Client: How does a small protein grip a site that mixes exposed backbone, hydrophobic patches and charged side chains, when every polar group it buries must give up water? My target is an enoyl reductase domain-containing protein from Mesangiospermae, and the minibinder has 93 residues.

Target: MVLENFDSCRESFTTLPGENNQKRMQKAWFNEEHGPPEVLQLGYLPVPSPKENQLLVSVRAAALNPIDFKLRQKPLVSTTFPVVPGCDMAGVVVAKGDGISRFCVGDEVYGNIQDFNAEGNLKQLGVLAEFILVEENLVARKPENLSFEEAASLPVALQTAVEGFKVAGFKKGQTVFIFGGAGGVGTLAVQLAKHFYGASLVTATTSTPKVEFVKGLGADKVVDYRKTKYEKVEEKYDLVYDTIGDSKYSSVVSKDDMLLIDITWPPSNPGAIHSG

Starting binder: ETSVNMSDAELEKIIKNAFKKVGVSDEAAEKLAEALVDHVSETIKNAAEKLGDKDAKFSIKVRKLEASGGNRYVLEIKIVSGDKRKNIFILII

Computed backbone of the complex, before any changes:
Amino acid sequence: MVLENFDSCRESFTTLPGENNQKRMQKAWFNEEHGPPEVLQLGYLPVPSPKENQLLVSVRAAALNPIDFKLRQKPLVSTTFPVVPGCDMAGVVVAKGDGISRFCVGDEVYGNIQDFNAEGNLKQLGVLAEFILVEENLVARKPENLSFEEAASLPVALQTAVEGFKVAGFKKGQTVFIFGGAGGVGTLAVQLAKHFYGASLVTATTSTPKVEFVKGLGADKVVDYRKTKYEKVEEKYDLVYDTIGDSKYSSVVSKDDMLLIDITWPPSNPGAIHSG
Amino acid sequence: ETSVNMSDAELEKIIKNAFKKVGVSDEAAEKLAEALVDHVSETIKNAAEKLGDKDAKFSIKVRKLEASGGNRYVLEIKIVSGDKRKNIFILII
């Protein structure tokens, strides 16, 4: 009789130490009130147990985005303290609920673990911890060619880039001008425009050292904003996508009926944009 | 539709009401409007200038994004001068 390979999911039930009798503790960053960075503290919180449709993930990398700082500072959404901040992570599944069908223990996953759109509530246990809970539909398998750090940097940025094109109703054959083609969102916007949405012309701006990098992502033209004034750009574009705050120049490169996607709020670089 | 010549205080109220219309609490809508008003004002005035109409009209609508994760709202600005228009979408994330 020849034995075939097993479905590893059948053997994925691993009980964490102490799960049945006493809570296992983990290090986490958390705040007990909104406020400046000083409200964050490093301490110990219980390791949570996954519900039926949840994964328990050992966090290998986490990334913070501007929204995470805004959520710490102000009650923009319904919030229950203590809060572990952060949305973006990559890690390894270490336990799963009985309803999980797409993942097994040992799988490498990444995702944005927040889902504000469903209830408008901030998930209390974010990514700045050793272990997190996440719903199956909020994660994907990490590509083997990415490090955990690389994968953790993507989920919010990718969702933002996709939502911009969806909101714009961007169609195959249209043209796009992207301000900031080398940034977190911009690099993904260039690639999506060219390789997924089928743009007929992708032009992006960047600094001189990054021109070839942005061309390599799929930009057909690259404008070095340190050397070229936007008034010298002769083409006009169906969509202008601003990731850096050059939106006052968008009319220079847009067709007469301008369509602009602006993702510059909150500011992408808090130190570079100061309120007067 | 409203004139681009309105005060920032009036603009802030328009933004706040647009968020409230899609279910954002009064307190959160007020805070979002306060944080956005300068950016929105500059955006509207720049667009009106490029249309060549200091008296252009605008409207603001907030949409709740239905997709999972990431962005929760988009602020849509439409600016009109005669037959010309500009459509601006600010993603709130």

Consultant: The structures and binding effects here are a prediction model's plausible guesses, not measurements. Binder strand 3 starts out pairing its backbone with target M258, L260 and D262, while binder helix 2 rests against target W265. We compare each variant with the template, the best design so far.

Client: What is the expected affinity change for the K50Y variant?

Consultant: None to speak of. The helix 2 lysine lies against target S251. Tyrosine keeps that contact, hydrogen-bonds to the S251 backbone and reaches target V252, but these additions bring no predicted benefit, so K50 stays.

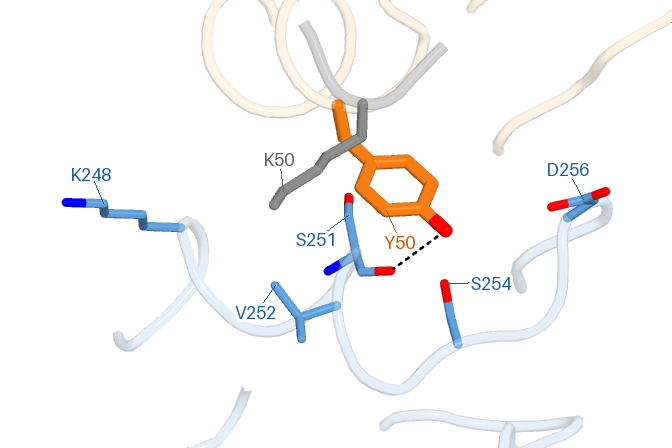
K50Y near target S251 and V252, with the old side chain gray, the new one orange and target residues blue. Throughout, dashed lines are the polar contacts of just the one model drawn; only those that persist from model to model count as bonds in the text.

Client: Is K31L a neutral change as far as binding goes?

Consultant: No, it's predicted to be beneficial. On helix 2, lysine only grazes target P75 and L76, whereas leucine settles against P75. Binder N46 and K86 also gain hydrogen bonds to the target. Plausibly, this largely hydrophobic loop, which also carries target K74, prefers an uncharged neighbor. K31L enters the template.

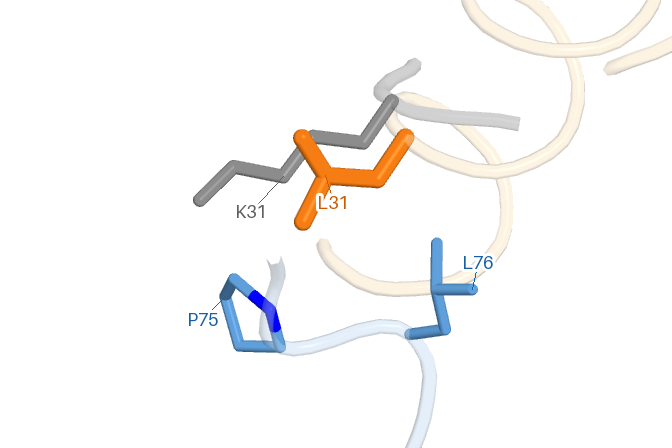
K31L beside target P75 and L76.

Client: Does I93F strengthen or weaken the complex?

Consultant: Neither, in the model. The last residue of strand 3 trades contact with target I67 for T160, while binder L65 and L91 lose contact with target V167 and I261, respectively. The ring seems to redistribute packing without improving it, and the template stands.

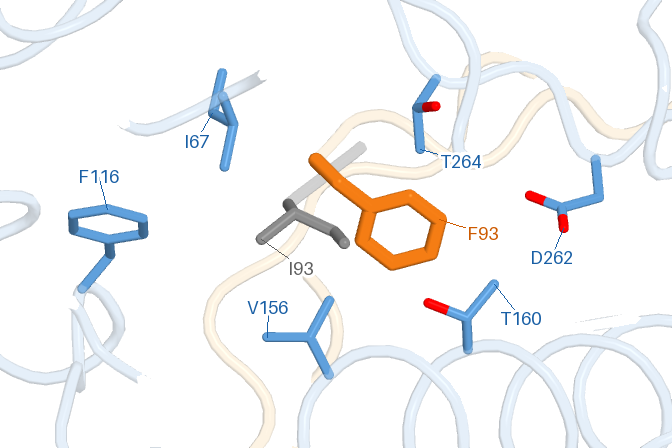
I93F with target I67, F116 and T160.

Client: Up, down or flat: binding after L31A/R72S/F89K?

Consultant: Flat, as predicted. Alanine still touches target P75. R72S removes strand 2's salt bridge to target E163, while binder E34 gains one to target K74. On strand 3, K89 preserves the backbone pairing and the packing against target V167, L259 and I261, probably through its long aliphatic stem, and hydrogen-bonds to the V167 backbone. Gains and losses may cancel; nothing is kept.

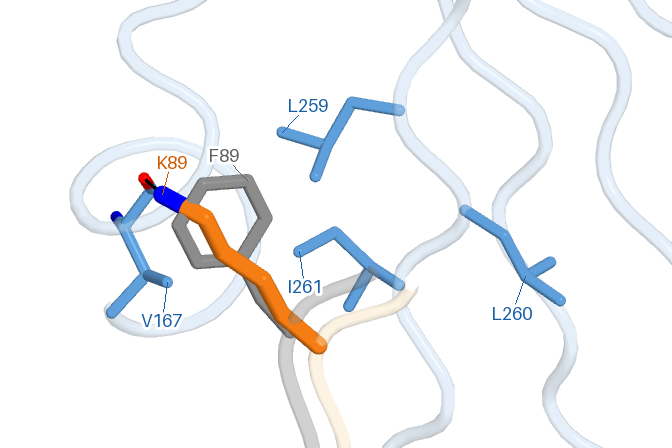
F89K among target V167, L259 and I261.

Client: What affinity change should I expect from K84N?

Consultant: Essentially none. This strand 3 lysine skims target D256, and asparagine just brushes D256 and D257. Binder R85 gains backbone hydrogen bonds as binder N46 and K86 each lose a hydrogen bond. K84 stays.

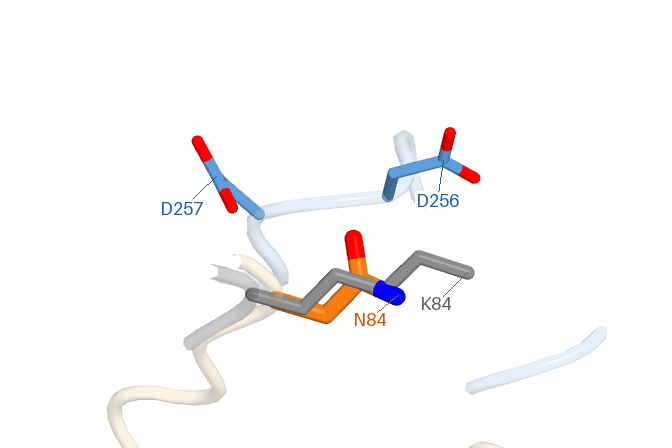
K84N near target D256 and D257.

Client: Is L31Y neutral for binding?

Consultant: Yes, it's computed to be neutral. Tyrosine leans on target K74 where leucine meets P75. Since alanine is also tolerated, albeit alongside other substitutions, the earlier gain may owe more to removing lysine than to leucine's shape. L31 stays.

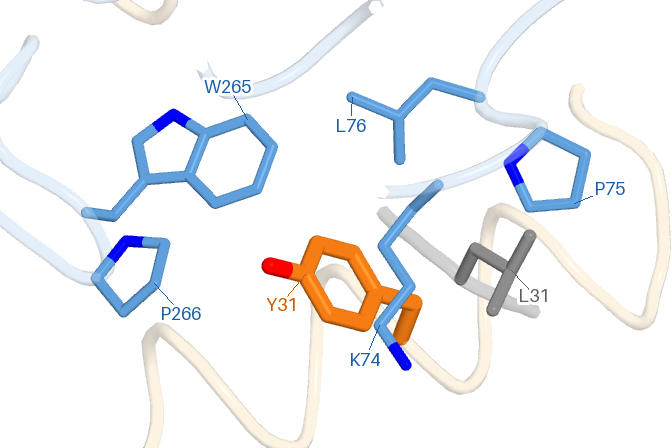
L31Y beside target K74, P75 and L76.

Client: Does N71Y make the complex stronger or weaker?

Consultant: Neither, by prediction. The asparagine, in a binder loop, contacts target F116 and N117; tyrosine contacts T160 instead. It looks like an even exchange, and the template is unchanged.

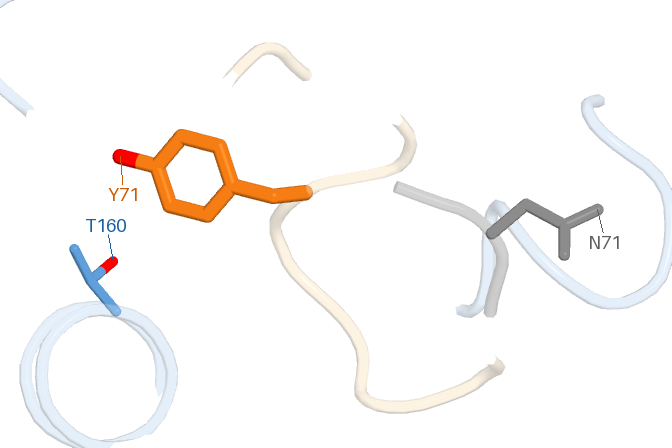
N71Y near target T160, with the old binder laid onto the new pose.

Client: Is binding up, down or flat after G69D/N71D/N87L?

Consultant: Down sharply, in the prediction. In the binder loop, G69 lightly touches four target residues and D69 only Q159, while D71 loses target F116 and N117. On strand 3, L87 keeps the backbone pairing with target L260 but loses that with M258. Frayed pairing could be responsible, as could two new carboxylates near target acids such as E163, but the substitutions aren't tested separately. All are dropped.

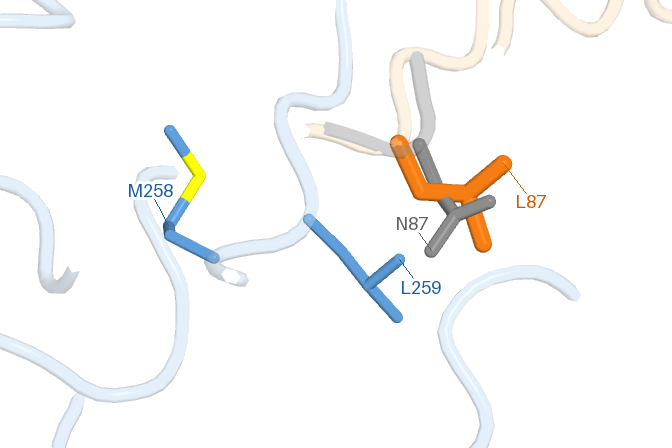
N87L against target M258 and L259.

Client: How is affinity expected to change with S68Q?

Consultant: Hardly at all. The loop serine grazes target Q159, and the longer glutamine adds only a glancing touch on target L138. S68 stays.

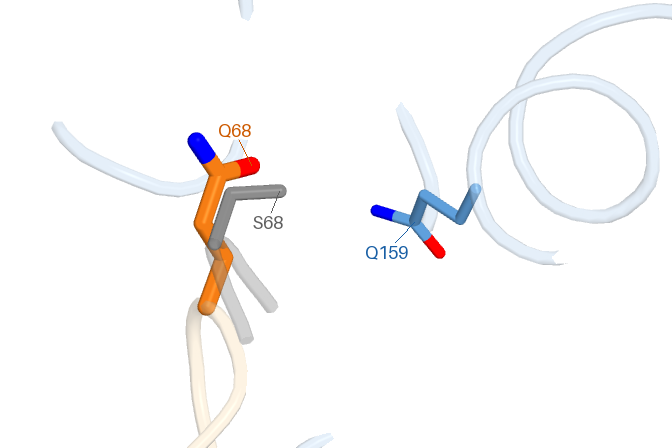
S68Q near target Q159.

Client: Is A28I/K64Y/I90K a neutral change?

Consultant: No, it's predicted to be severely detrimental. The model can't place this binder reliably, so the new contacts are unknown. In the template, A28 on helix 2 brushes target L76, K64 on strand 1 has no lasting contact, and I90 lies against target D262. Lysine might seem suited to that aspartate, yet replacing a β-branched hydrophobic residue could unsettle the paired strand. That is conjecture with three substitutions together, and none is kept.

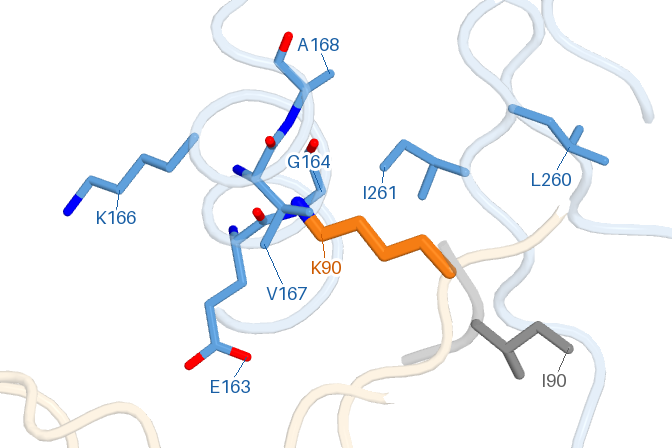
I90K with target E163, V167, L260 and I261, the variant laid onto the earlier design's pose.

Client: Does A67S/K86A/I93F strengthen or weaken the complex?

Consultant: It strengthens the modelled complex. In the loop, S67 only skims target N117 and E163, where alanine rests on E163. On strand 3, A86 gives up lysine's hydrogen bonds to target S254 and K255 but still contacts M258. F93 keeps isoleucine's contact with target I67 and adds L76 and W265, a hydrophobic cluster suited to an aromatic ring. Since I93F alone is flat, the gain appears to need at least one of its companions. All three join the template.

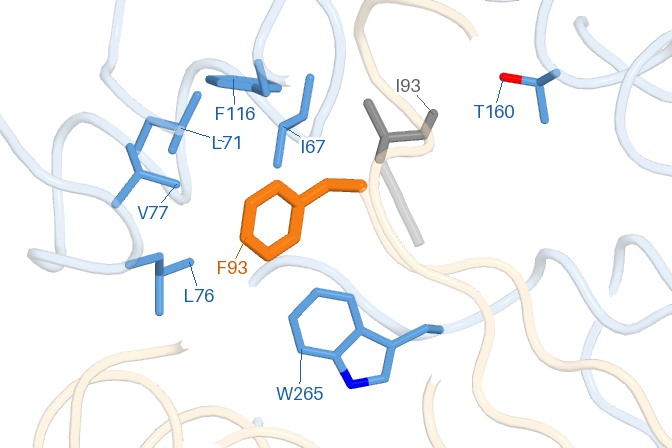
I93F among target I67, L76 and W265.

Client: Up, down or flat after A35S/R85P/F89Y?

Consultant: Predicted binding is flat. On helix 2, S35 touches target W265 more lightly than alanine. On strand 3, P85 retains pairing with target M258 but loses a backbone hydrogen bond to D257, consistent with proline's missing amide hydrogen. Y89 reproduces phenylalanine's contacts. Binder R72 and K84 gain salt bridges, but the template stands.

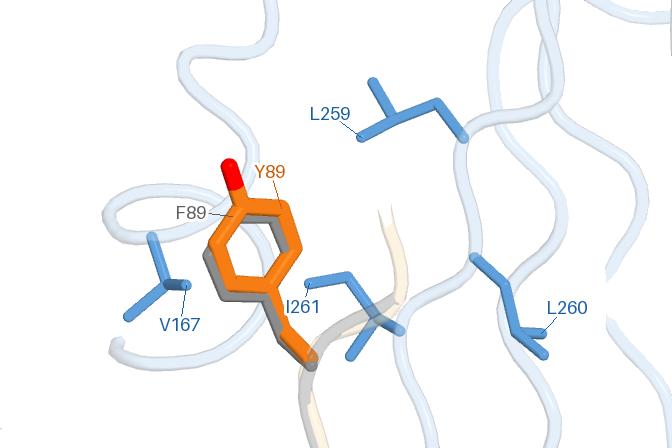
F89Y beside target V167, L259 and I261.

Client: What is the expected affinity change for A35S alone?

Consultant: Nothing appreciable. Serine keeps alanine's packing against target W265 and adds a hydrogen bond to it, which may only repay the cost of taking the hydroxyl out of water. A35 stays.

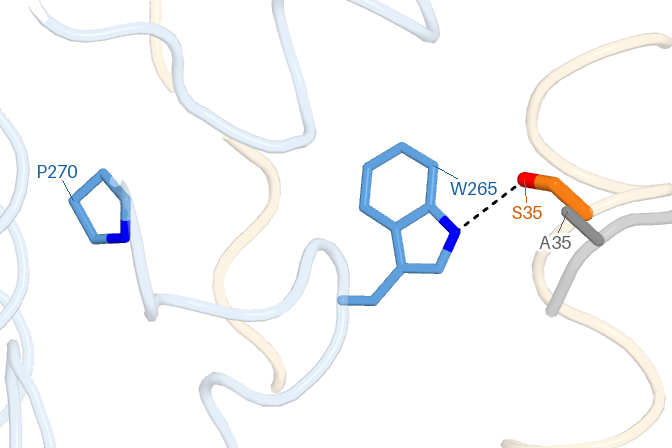
A35S with target W265 and P270.

Client: Is A28N/A35S/G70R neutral as far as binding goes?

Consultant: Yes, according to the model. N28 exchanges target L76 for V77 and hydrogen-bonds to S78, E119, G120 and N121. Binder S35 eases off target W265. In the binder loop, where glycine has no stable contact, R70 bonds to the backbone of target N112, Q114 and L138. Meanwhile, binder L31 and L32 lose some packing, which, with desolvation, may offset the new bonds. Nothing carries forward.

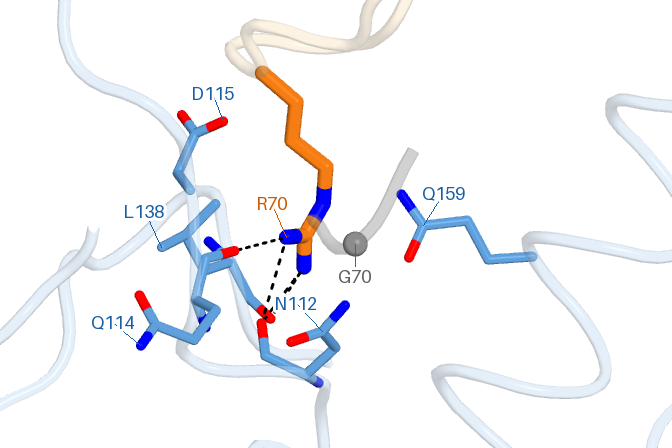
G70R near target N112, Q114 and L138, with the old binder laid onto the new pose.

Client: Does R85E/N87R/F93L tighten or loosen the complex?

Consultant: Neither, as computed. E85 and R87 preserve the backbone bonds to target D257, M258 and L260 despite their changed charges. L93 only brushes target I67, T160 and W265, and the contacts don't explain why losing the ring's packing costs so little. The template is retained.

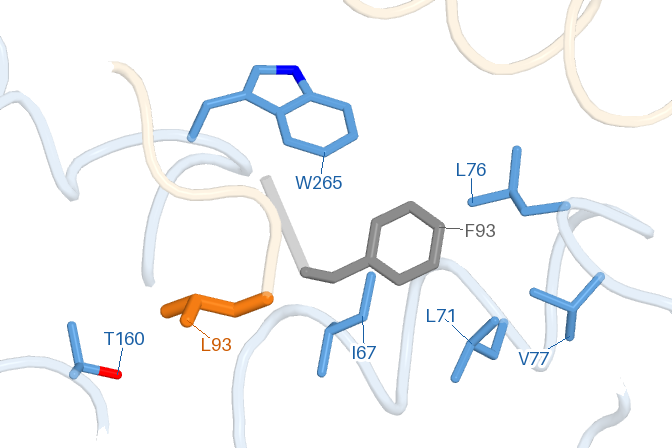
F93L among target I67, L76, T160 and W265.

Client: Which design is best overall?

Consultant: The one carrying K31L/A67S/K86A/I93F. It is predicted to bind far better than the starting binder, with a confidently modelled interface.

Final binder: ETSVNMSDAELEKIIKNAFKKVGVSDEAAELLAEALVDHVSETIKNAAEKLGDKDAKFSIKVRKLESSGGNRYVLEIKIVSGDKRANIFILIF

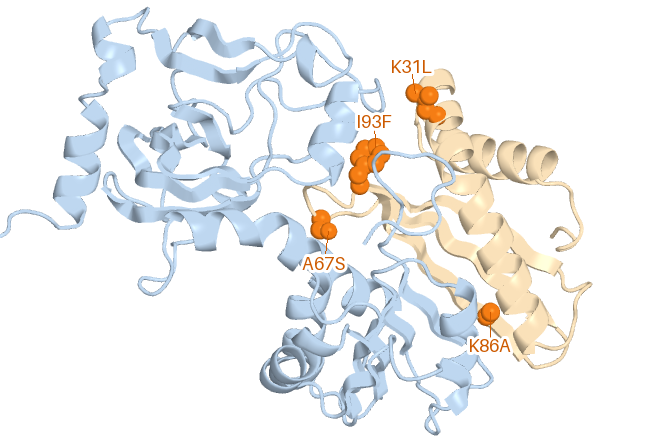
The final complex, with the target pale blue, the binder pale orange and the side chains of K31L/A67S/K86A/I93F as orange spheres.

Client: So what does this target want from a binder?

Consultant: The predictions favor a paired strand flanked by hydrophobic packing. Binder positions 85, 87, 89 and 91 bond through their backbones to target M258, L260 and D262. Side chains at 85, 87 and 89 can vary where that pairing survives, with phenylalanine, tyrosine or lysine at 89 all covering target V167, L259 and I261. Binder I88, I90 and L91 supply nonpolar packing along the strand.

On helix 2, the favored arrangement has an uncharged residue at 31 facing target K74 to L76, nonpolar L32 and L36 and a small residue at 35 against target W265, and polar H39, N46 and K50 making hydrogen bonds. Binder S67, A86 and F93 are favored as a set.

The predictions argue against lysine at 31 and against G69D/N71D/N87L and A28I/K64Y/I90K, though no single member of either set can be blamed. Nor do they reward extra hydrogen bonds or salt bridges for their own sake: these repeatedly leave expected binding unchanged.